The target was ribonuclease P protein component 1 from Euryarchaeota, a subunit of the enzyme that trims the 5′ end of precursor tRNA. The modelled site spanned several strands, adjoining loops and small parts of helices. The binder was a 121-residue nanobody, numbered here sequentially along its chain rather than by an antibody convention.

Target sequence, possibly a single domain of the protein: MSARKILAVLRSGIIGKEVEVLASPDPSLIGVRGEVIDETRKTLKILRGSKAVVLAKENVVLLIDGLRVDGKLLLGRPEERLKKRYRI

Starting nanobody: QVQLVETGGGSVQAGDSLTLSCAASERISSFYKIGWYRQVPGKEREPVAALLVETGATNYADSVEGRFTISRDNAKNTMYLRMSSLKPEDTAVYYCAALVETPDGEYYRYWGQGTQVTVSS

Predicted structure:
């Protein structure tokens, strides 16, 4: 059940979604919440107030749509993730 | 500084289509992101559709994927939400929004006044 929901998140667009950082090697990022406003192969840009915070996908665990998502699963361009096969 | 004005809301029946328009007082090509949100009374405003201006990349809420389309006409300074196969659950006030990046790297969001969409079964 949760694997199916996580796959839906990975294969849908996440721009516009609210996310929260659940884990990060930078403790100042833990608990940061914001709307995703841009995405690259390796990063997410989230908006906190009027300032953007850039997250390295490989280094974070995020709360998205109520689901705990390892940022490594989000690596790559959005269109490439639509084609990926995941083992989760 | 940015004014957004929605039009095109109204009452329709389930299965119908409706297109919302949003006229902007500034050039849409200068915005960072444009989008549509909706709000049901007693609930938080939720994202429906978004478009990144630079790339044209779009994103939709799961509940509207395949039924709604965001688009823009830069010459008319207007963004659109084409809604098809409408359901009673789509009943809400719809807001257009623009996200503007300043030269100093700050982001400001601007909202329209909202337009009511009511879908009867």
């Amino acid at each position: 059940m949760s694997a199916r929901k996580i796959l839906a998140v990975l294969r849908s667009g996440i721009i516009g979604k609210e996310v929260e950082v659940l884990a990060s090697p930078d403790p100042s990022l833990i608990g940061v919440r914001g709307e995703v406003i841009d995405e690259t192969r390796k990063t997410l840009k989230i908006l906190r107030g009027s300032k953007a915070v850039v997250l390295a996908k490989e280094n974070v665990v995020l709360l998205i749509d109520g689901l705990r998502v390892d940022g490594k699963l989000l690596l790559g361009r959005p269109e490439e993730r639509l084609k990926k096969r995941y083992r989760i | 500084q940015v004014q957004l004005v929605e039009t095109g809301g109204g009452s329709v029946q389930a299965g119908d289509s409706l297109t919302l328009s949003c006229a902007a007082s500034e050039r849409i090509s200068s915005f960072y992101k444009i989008g549509w949100y909706r709000q049901v009374p007693g609930k938080e405003r939720e994202p429906v559709a978004a478009l990144l201006v630079e790339t044209g990349a779009t994103n939709y809420a799961d509940s509207v994927e395949g039924r709604f389309t965001i688009s823009r006409d830069n010459a008319k300074n207007t963004m659109y939400l084409r809604m098809s196969s409408l359901k009673p659950e789509d009943t809400a006030v719809y807001y257009c929004a623009a996200l503007v990046e300043t030269p100093d790297g700050e982001y400001y969001r601007y909202w329209g006044q909202g337009t009511q969409v009511t879908v009867s079964s």

All structures and binding outcomes described here came from computation, and none from experiment. Each round made one replacement in the parent, meaning the best design up to that point, and compared the variant with it. The starting design could not be placed on the target with confidence.

Round 1 tested E106Y in CDR3, and the verdict was a predicted loss. The binder traded a negative charge for an aromatic ring, but neither version had a dependable pose, so no contact could account for the result.

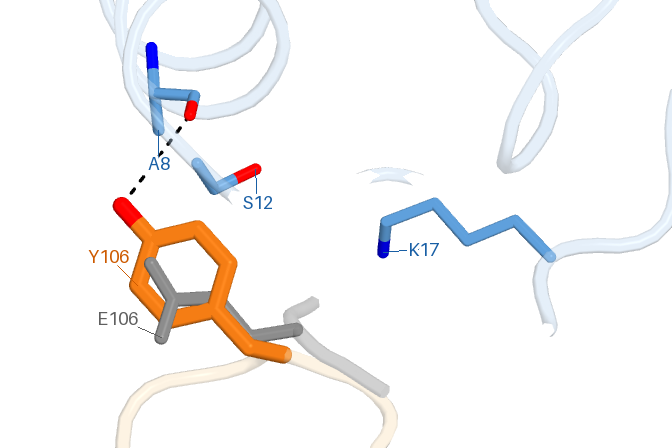
Close-up of E106Y near target Ala8, Ser12 and Lys17, with the old binder laid onto the new pose, the old side chain in gray, the new one in orange and target residues in blue. Dashes in these pictures mark polar contacts in a single prediction; the text counts only contacts that most of the models share.

What R109P, also in CDR3, did to predicted binding in round 2 was reduce it. Proline removes a positive charge and restricts the backbone. Either change might have mattered, but the binder's position was uncertain both before and after.

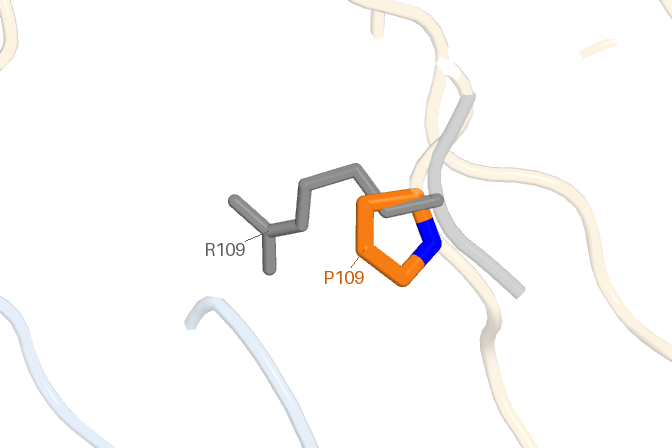
Close-up of R109P, with the old binder laid onto the new pose and no target residue near enough to draw.

In round 3, R109Y made the binder less sticky toward the target in the model. Tyrosine leaves the backbone freer than proline does, so the common factor may have been the missing charge. Without a reliable pose, this remained a guess.

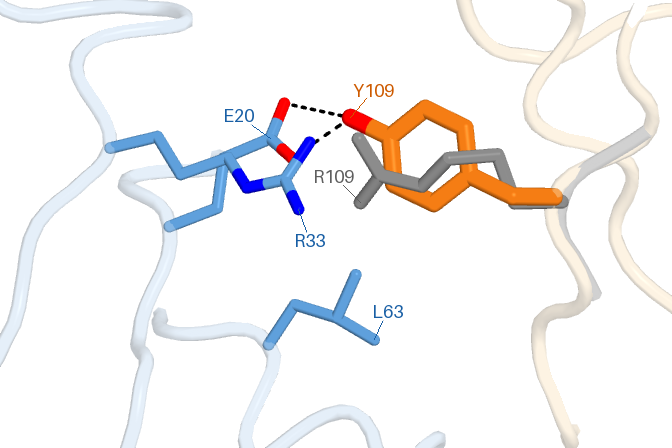
Close-up of R109Y with target Glu20, Arg33 and Leu63, the old binder laid onto the new pose.

In the A57R variant of round 4, predicted recognition of the target improved over the parent, and a credible pose emerged. The new CDR2 arginine formed a salt bridge with target Glu79 and lay against target Arg77. Alanine has neither the reach nor the charge for this, and the bridge apparently outweighed the repulsion between the arginines. This variant became the parent.

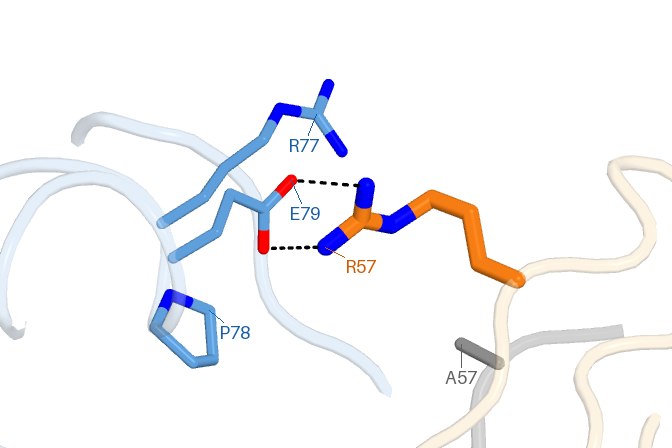
Close-up of A57R with target Arg77, Pro78 and Glu79.

Round 5 tried L99Y, which came out as a predicted loss. In the parent, CDR3 Leu99 rested against target Ile37, a pairing of aliphatic side chains. With tyrosine the pose became uncertain, suggesting that a larger ring with a polar tip fitted this spot poorly.

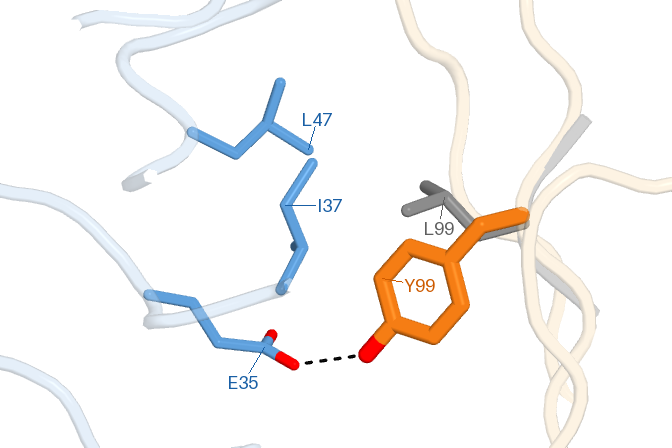
Close-up of L99Y with target Glu35, Ile37 and Leu47.

The effect of L99I in round 6 was to lower predicted binding. Isoleucine matches leucine in size and greasiness but branches closer to the backbone, and it too left the binder without a trustworthy pose. The contact with target Ile37 therefore seemed to depend on leucine's particular shape.

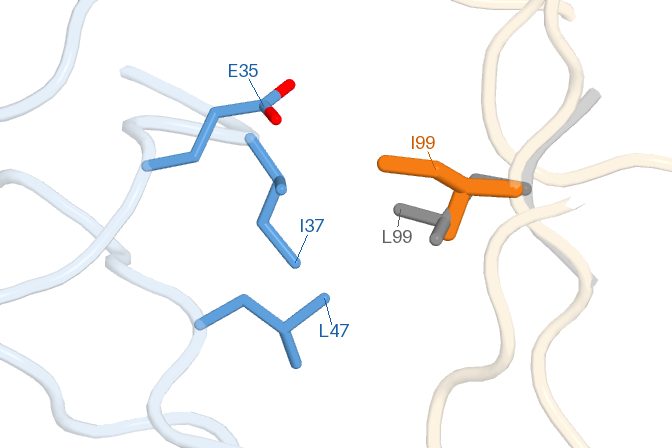
Close-up of L99I with target Glu35, Ile37 and Leu47.

In round 7, R57P left the binder less sticky by prediction. Proline could not reproduce the arginine's salt bridge to target Glu79 or its contact along target Arg77. The pose was again unresolved, as it had been with alanine, which pointed to binder Arg57 as an anchor.

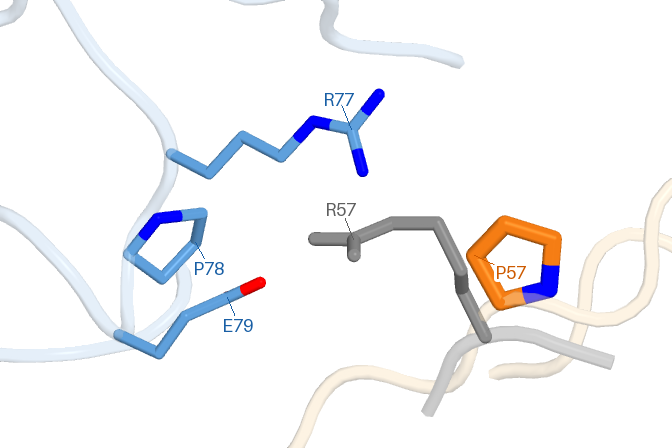
Close-up of R57P with target Arg77, Pro78 and Glu79.

With R109K in round 8, computed recognition was better than the parent's. Binder Arg109 had formed a salt bridge with target Glu35, and lysine preserved it, while binder Lys33 gained a contact with target Ile37. Unlike proline and tyrosine, lysine kept the positive charge, and its slimmer tip may have let neighbouring side chains settle more closely. The replacement was carried forward alongside A57R.

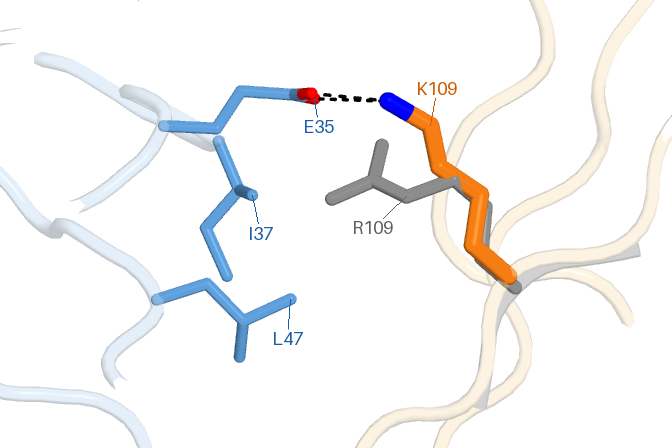
Close-up of R109K with target Glu35, Ile37 and Leu47.

Round 9 assessed Y108H, and the predicted verdict was neutral. CDR3 Tyr108 had leaned on target Ser50, whereas the smaller histidine made no lasting contact with the target. That contact evidently contributed little, and the parent was retained.

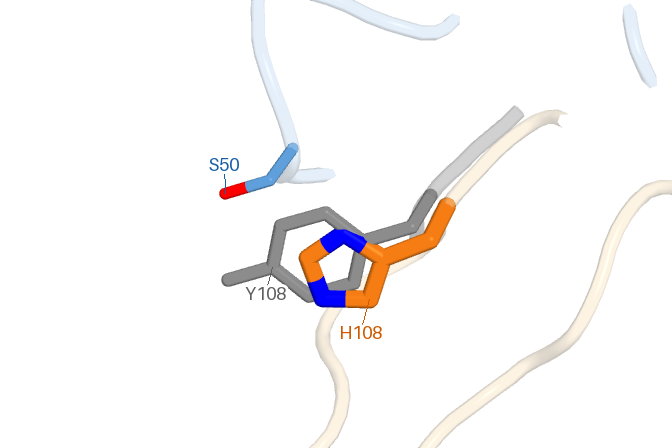
Close-up of Y108H with target Ser50.

What Y32F did in round 10 was weaken modelled binding. CDR1 Tyr32 had touched target Ile37 and hydrogen-bonded to target Asp38 and Lys45. Phenylalanine lay against Ile37 and Asp38 but made no hydrogen bonds, and binder Lys33 also lost its contact with Ile37. Since the rings differ only by a hydroxyl, this charged part of the target appeared to favor a polar partner.

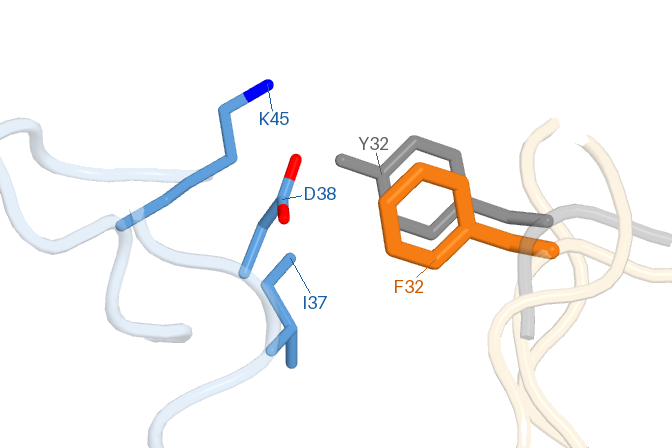
Close-up of Y32F with target Ile37, Asp38 and Lys45.

In round 11, Y107F rendered the binder far less sticky in the prediction. Both versions of this CDR3 ring nestled against target Ile37, Leu47 and Ala52, and both kept a backbone-to-backbone hydrogen bond with target Ser50. The losses lay elsewhere: binder Tyr32 gave up its hydrogen bond to target Lys45, binder Lys33 left target Ile37, and binder Tyr108 left target Ser50. The hydroxyl may have helped organize the surrounding loops, though the ring's own contacts did not explain so large a drop.

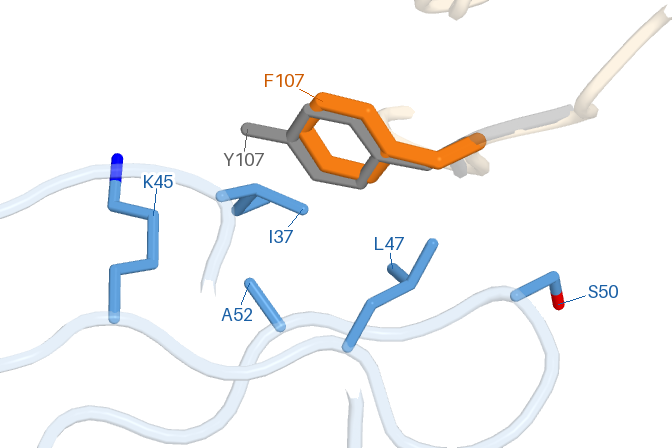
Close-up of Y107F with target Ile37, Lys45, Leu47, Ser50 and Ala52.

In the A50G variant of round 12, predicted recognition was poorer than in the parent. CDR2 Ala50 had only grazed target Ile15, and glycine had no persistent contact. Binder Lys33 also lost its salt bridge to target Glu35 and its contact with target Ile37, while binder Asn59 came away from target Gly13. Removing the methyl group may have left a gap or loosened the backbone supporting these neighbours.

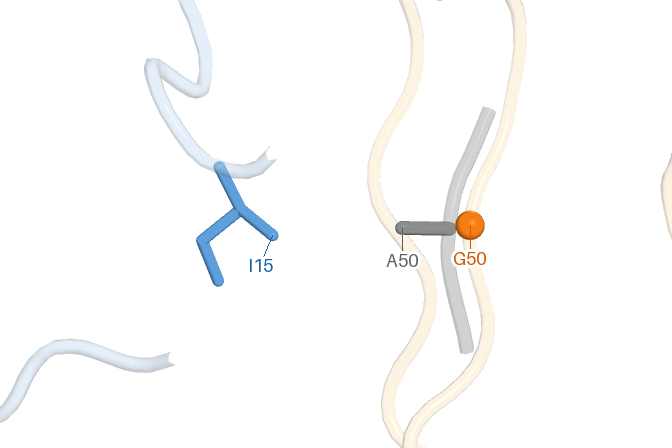
Close-up of A50G with target Ile15.

Round 13 tested L52F, with a neutral predicted result. CDR2 Leu52 had merely brushed target Ile15, Ile37 and Asp38, and phenylalanine pressed more fully against them. However, hydrogen bonds disappeared between binder Tyr32 and target Lys45, and between binder Asn59 and the backbone of target Ile15. The extra packing may have been offset by those losses, and leucine stayed.

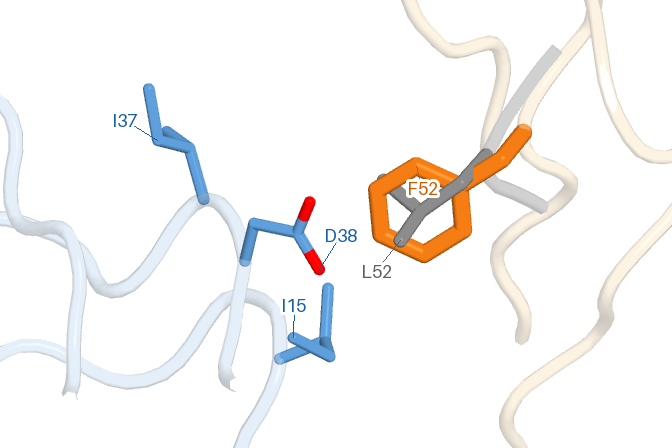
Close-up of L52F with target Ile15, Ile37 and Asp38.

The effect of K33Q in round 14 was to improve predicted binding. CDR1 Lys33 had lain against target Ile15 and Ile37 and formed a salt bridge with target Glu35. Glutamine exchanged these for a hydrogen bond to the backbone of Ile37, and binder Leu52 settled against target Asp38. A neutral amide may have been easier to bury beside the isoleucines, especially with binder Lys109 already available to pair with Glu35. This variant became the parent.

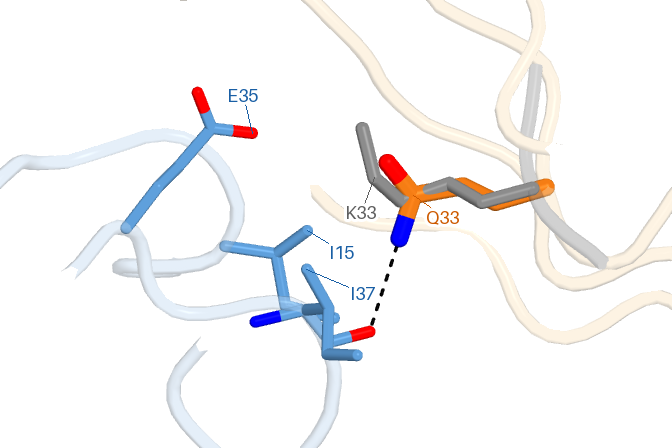
Close-up of K33Q with target Ile15, Glu35 and Ile37.

In round 15, L52H made the binder neither more nor less sticky in the model. Histidine only skimmed target Asp38, where leucine had made fuller contact, and binder Tyr32 drew away from target Ile37. Together with the phenylalanine result, this suggested a tolerant position. The replacement was not kept.

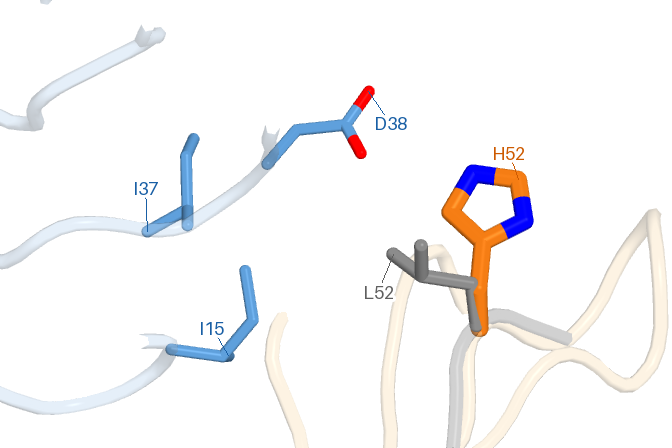
Close-up of L52H with target Ile15, Ile37 and Asp38.

With D104S in round 16, computed recognition improved over the parent. Aspartate and serine at this CDR3 position both made only glancing contact with target Lys51, and binder Tyr32 lost its contact with target Ile37. The contacts thus offered no explanation for the gain, although an effect on the loop's shape or charge was possible. Serine was carried forward.

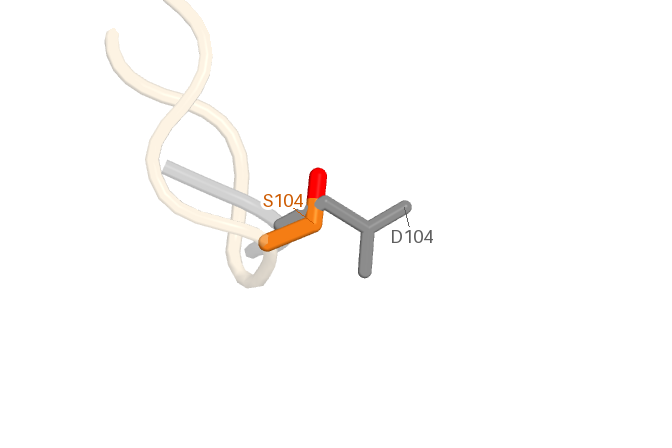
Close-up of D104S, with no target residue near enough to draw.

Round 17 tried R57G, and the verdict was a predicted loss. Glycine made no sustained contact, giving up both the salt bridge to target Glu79 and the packing along target Arg77. Alanine, proline and glycine had all fared worse than arginine, consistent with a need for a long, positive side chain.

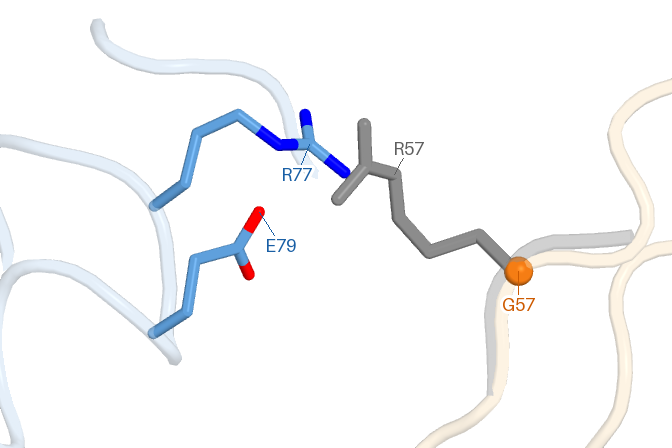
Close-up of R57G with target Arg77 and Glu79.

What Y108D did to predicted binding in round 18 was essentially nothing. Like histidine, aspartate failed to maintain the tyrosine's contact with target Ser50, while binder Tyr32 picked up contact with target Asp38. Position 108 again looked permissive, and the parent was unchanged.

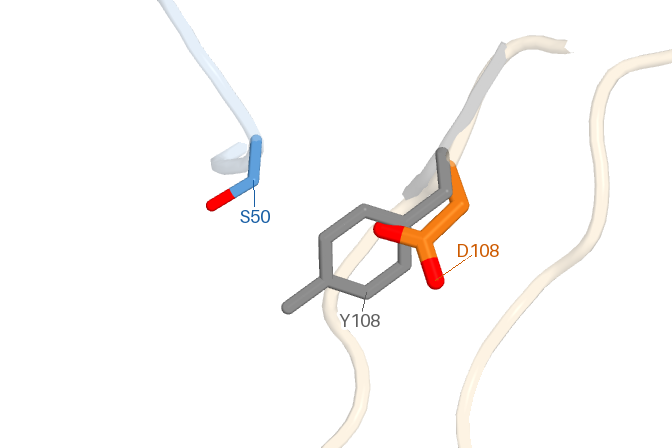
Close-up of Y108D with target Ser50.

In round 19, K109Y made the binder much less sticky by prediction. Tyrosine could not replace the lysine's salt bridge to target Glu35, and the complex no longer had a dependable pose. Every uncharged residue tried here had fared worse, so the charge pair was probably central to holding the binder in place.

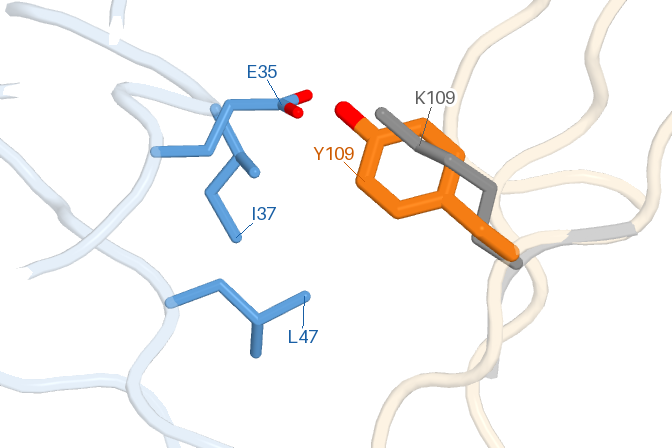
Close-up of K109Y with target Glu35, Ile37 and Leu47, the variant laid onto the earlier design's pose.

The best design overall was the round 16 variant, carrying K33Q, A57R, D104S and R109K. Its predicted binding was far better than that of the start, although confidence in the modelled interface was only moderate.

Final nanobody: QVQLVETGGGSVQAGDSLTLSCAASERISSFYQIGWYRQVPGKEREPVAALLVETGRTNYADSVEGRFTISRDNAKNTMYLRMSSLKPEDTAVYYCAALVETPSGEYYKYWGQGTQVTVSS

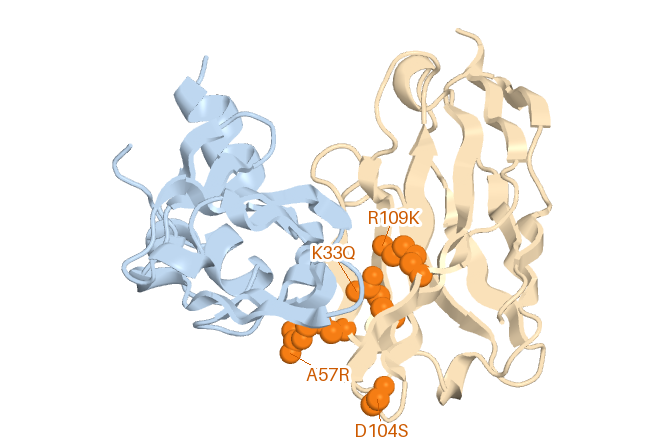
The whole final complex, with the target in pale blue, the binder in pale orange and side chains that differ from the start as orange spheres.

The predictions favored positive side chains facing the target's acidic residues: arginine at binder position 57 for Glu79, and lysine at 109 for Glu35. Around target Ile37 they favored closely fitted packing from binder Leu99 and Tyr107, the latter also covering target Leu47 and Ala52. They preferred hydrogen-bonding groups nearby, with binder Gln33 reaching the Ile37 backbone and binder Tyr32 meeting target Asp38 and Lys45.

Binder Ala50, Asn59 and Tyr60 lined the target's Gly13 to Ile15 stretch. Binder Tyr37 hydrogen-bonded to target Glu35 and, with binder Pro47, covered target Gly16, while binder Glu106 touched target Lys51. Of these binder residues, only Ala50 and Glu106 were varied, the latter before a pose existed. Binder positions 52 and 108 tolerated the replacements tried, and serine was preferred to aspartate at 104 for unclear reasons.

The changes to avoid, by these predictions, were removing the positive charge at binder position 57 or 109, stripping the hydroxyl from Tyr32 or especially Tyr107, reshaping Leu99, and trimming Ala50 to glycine.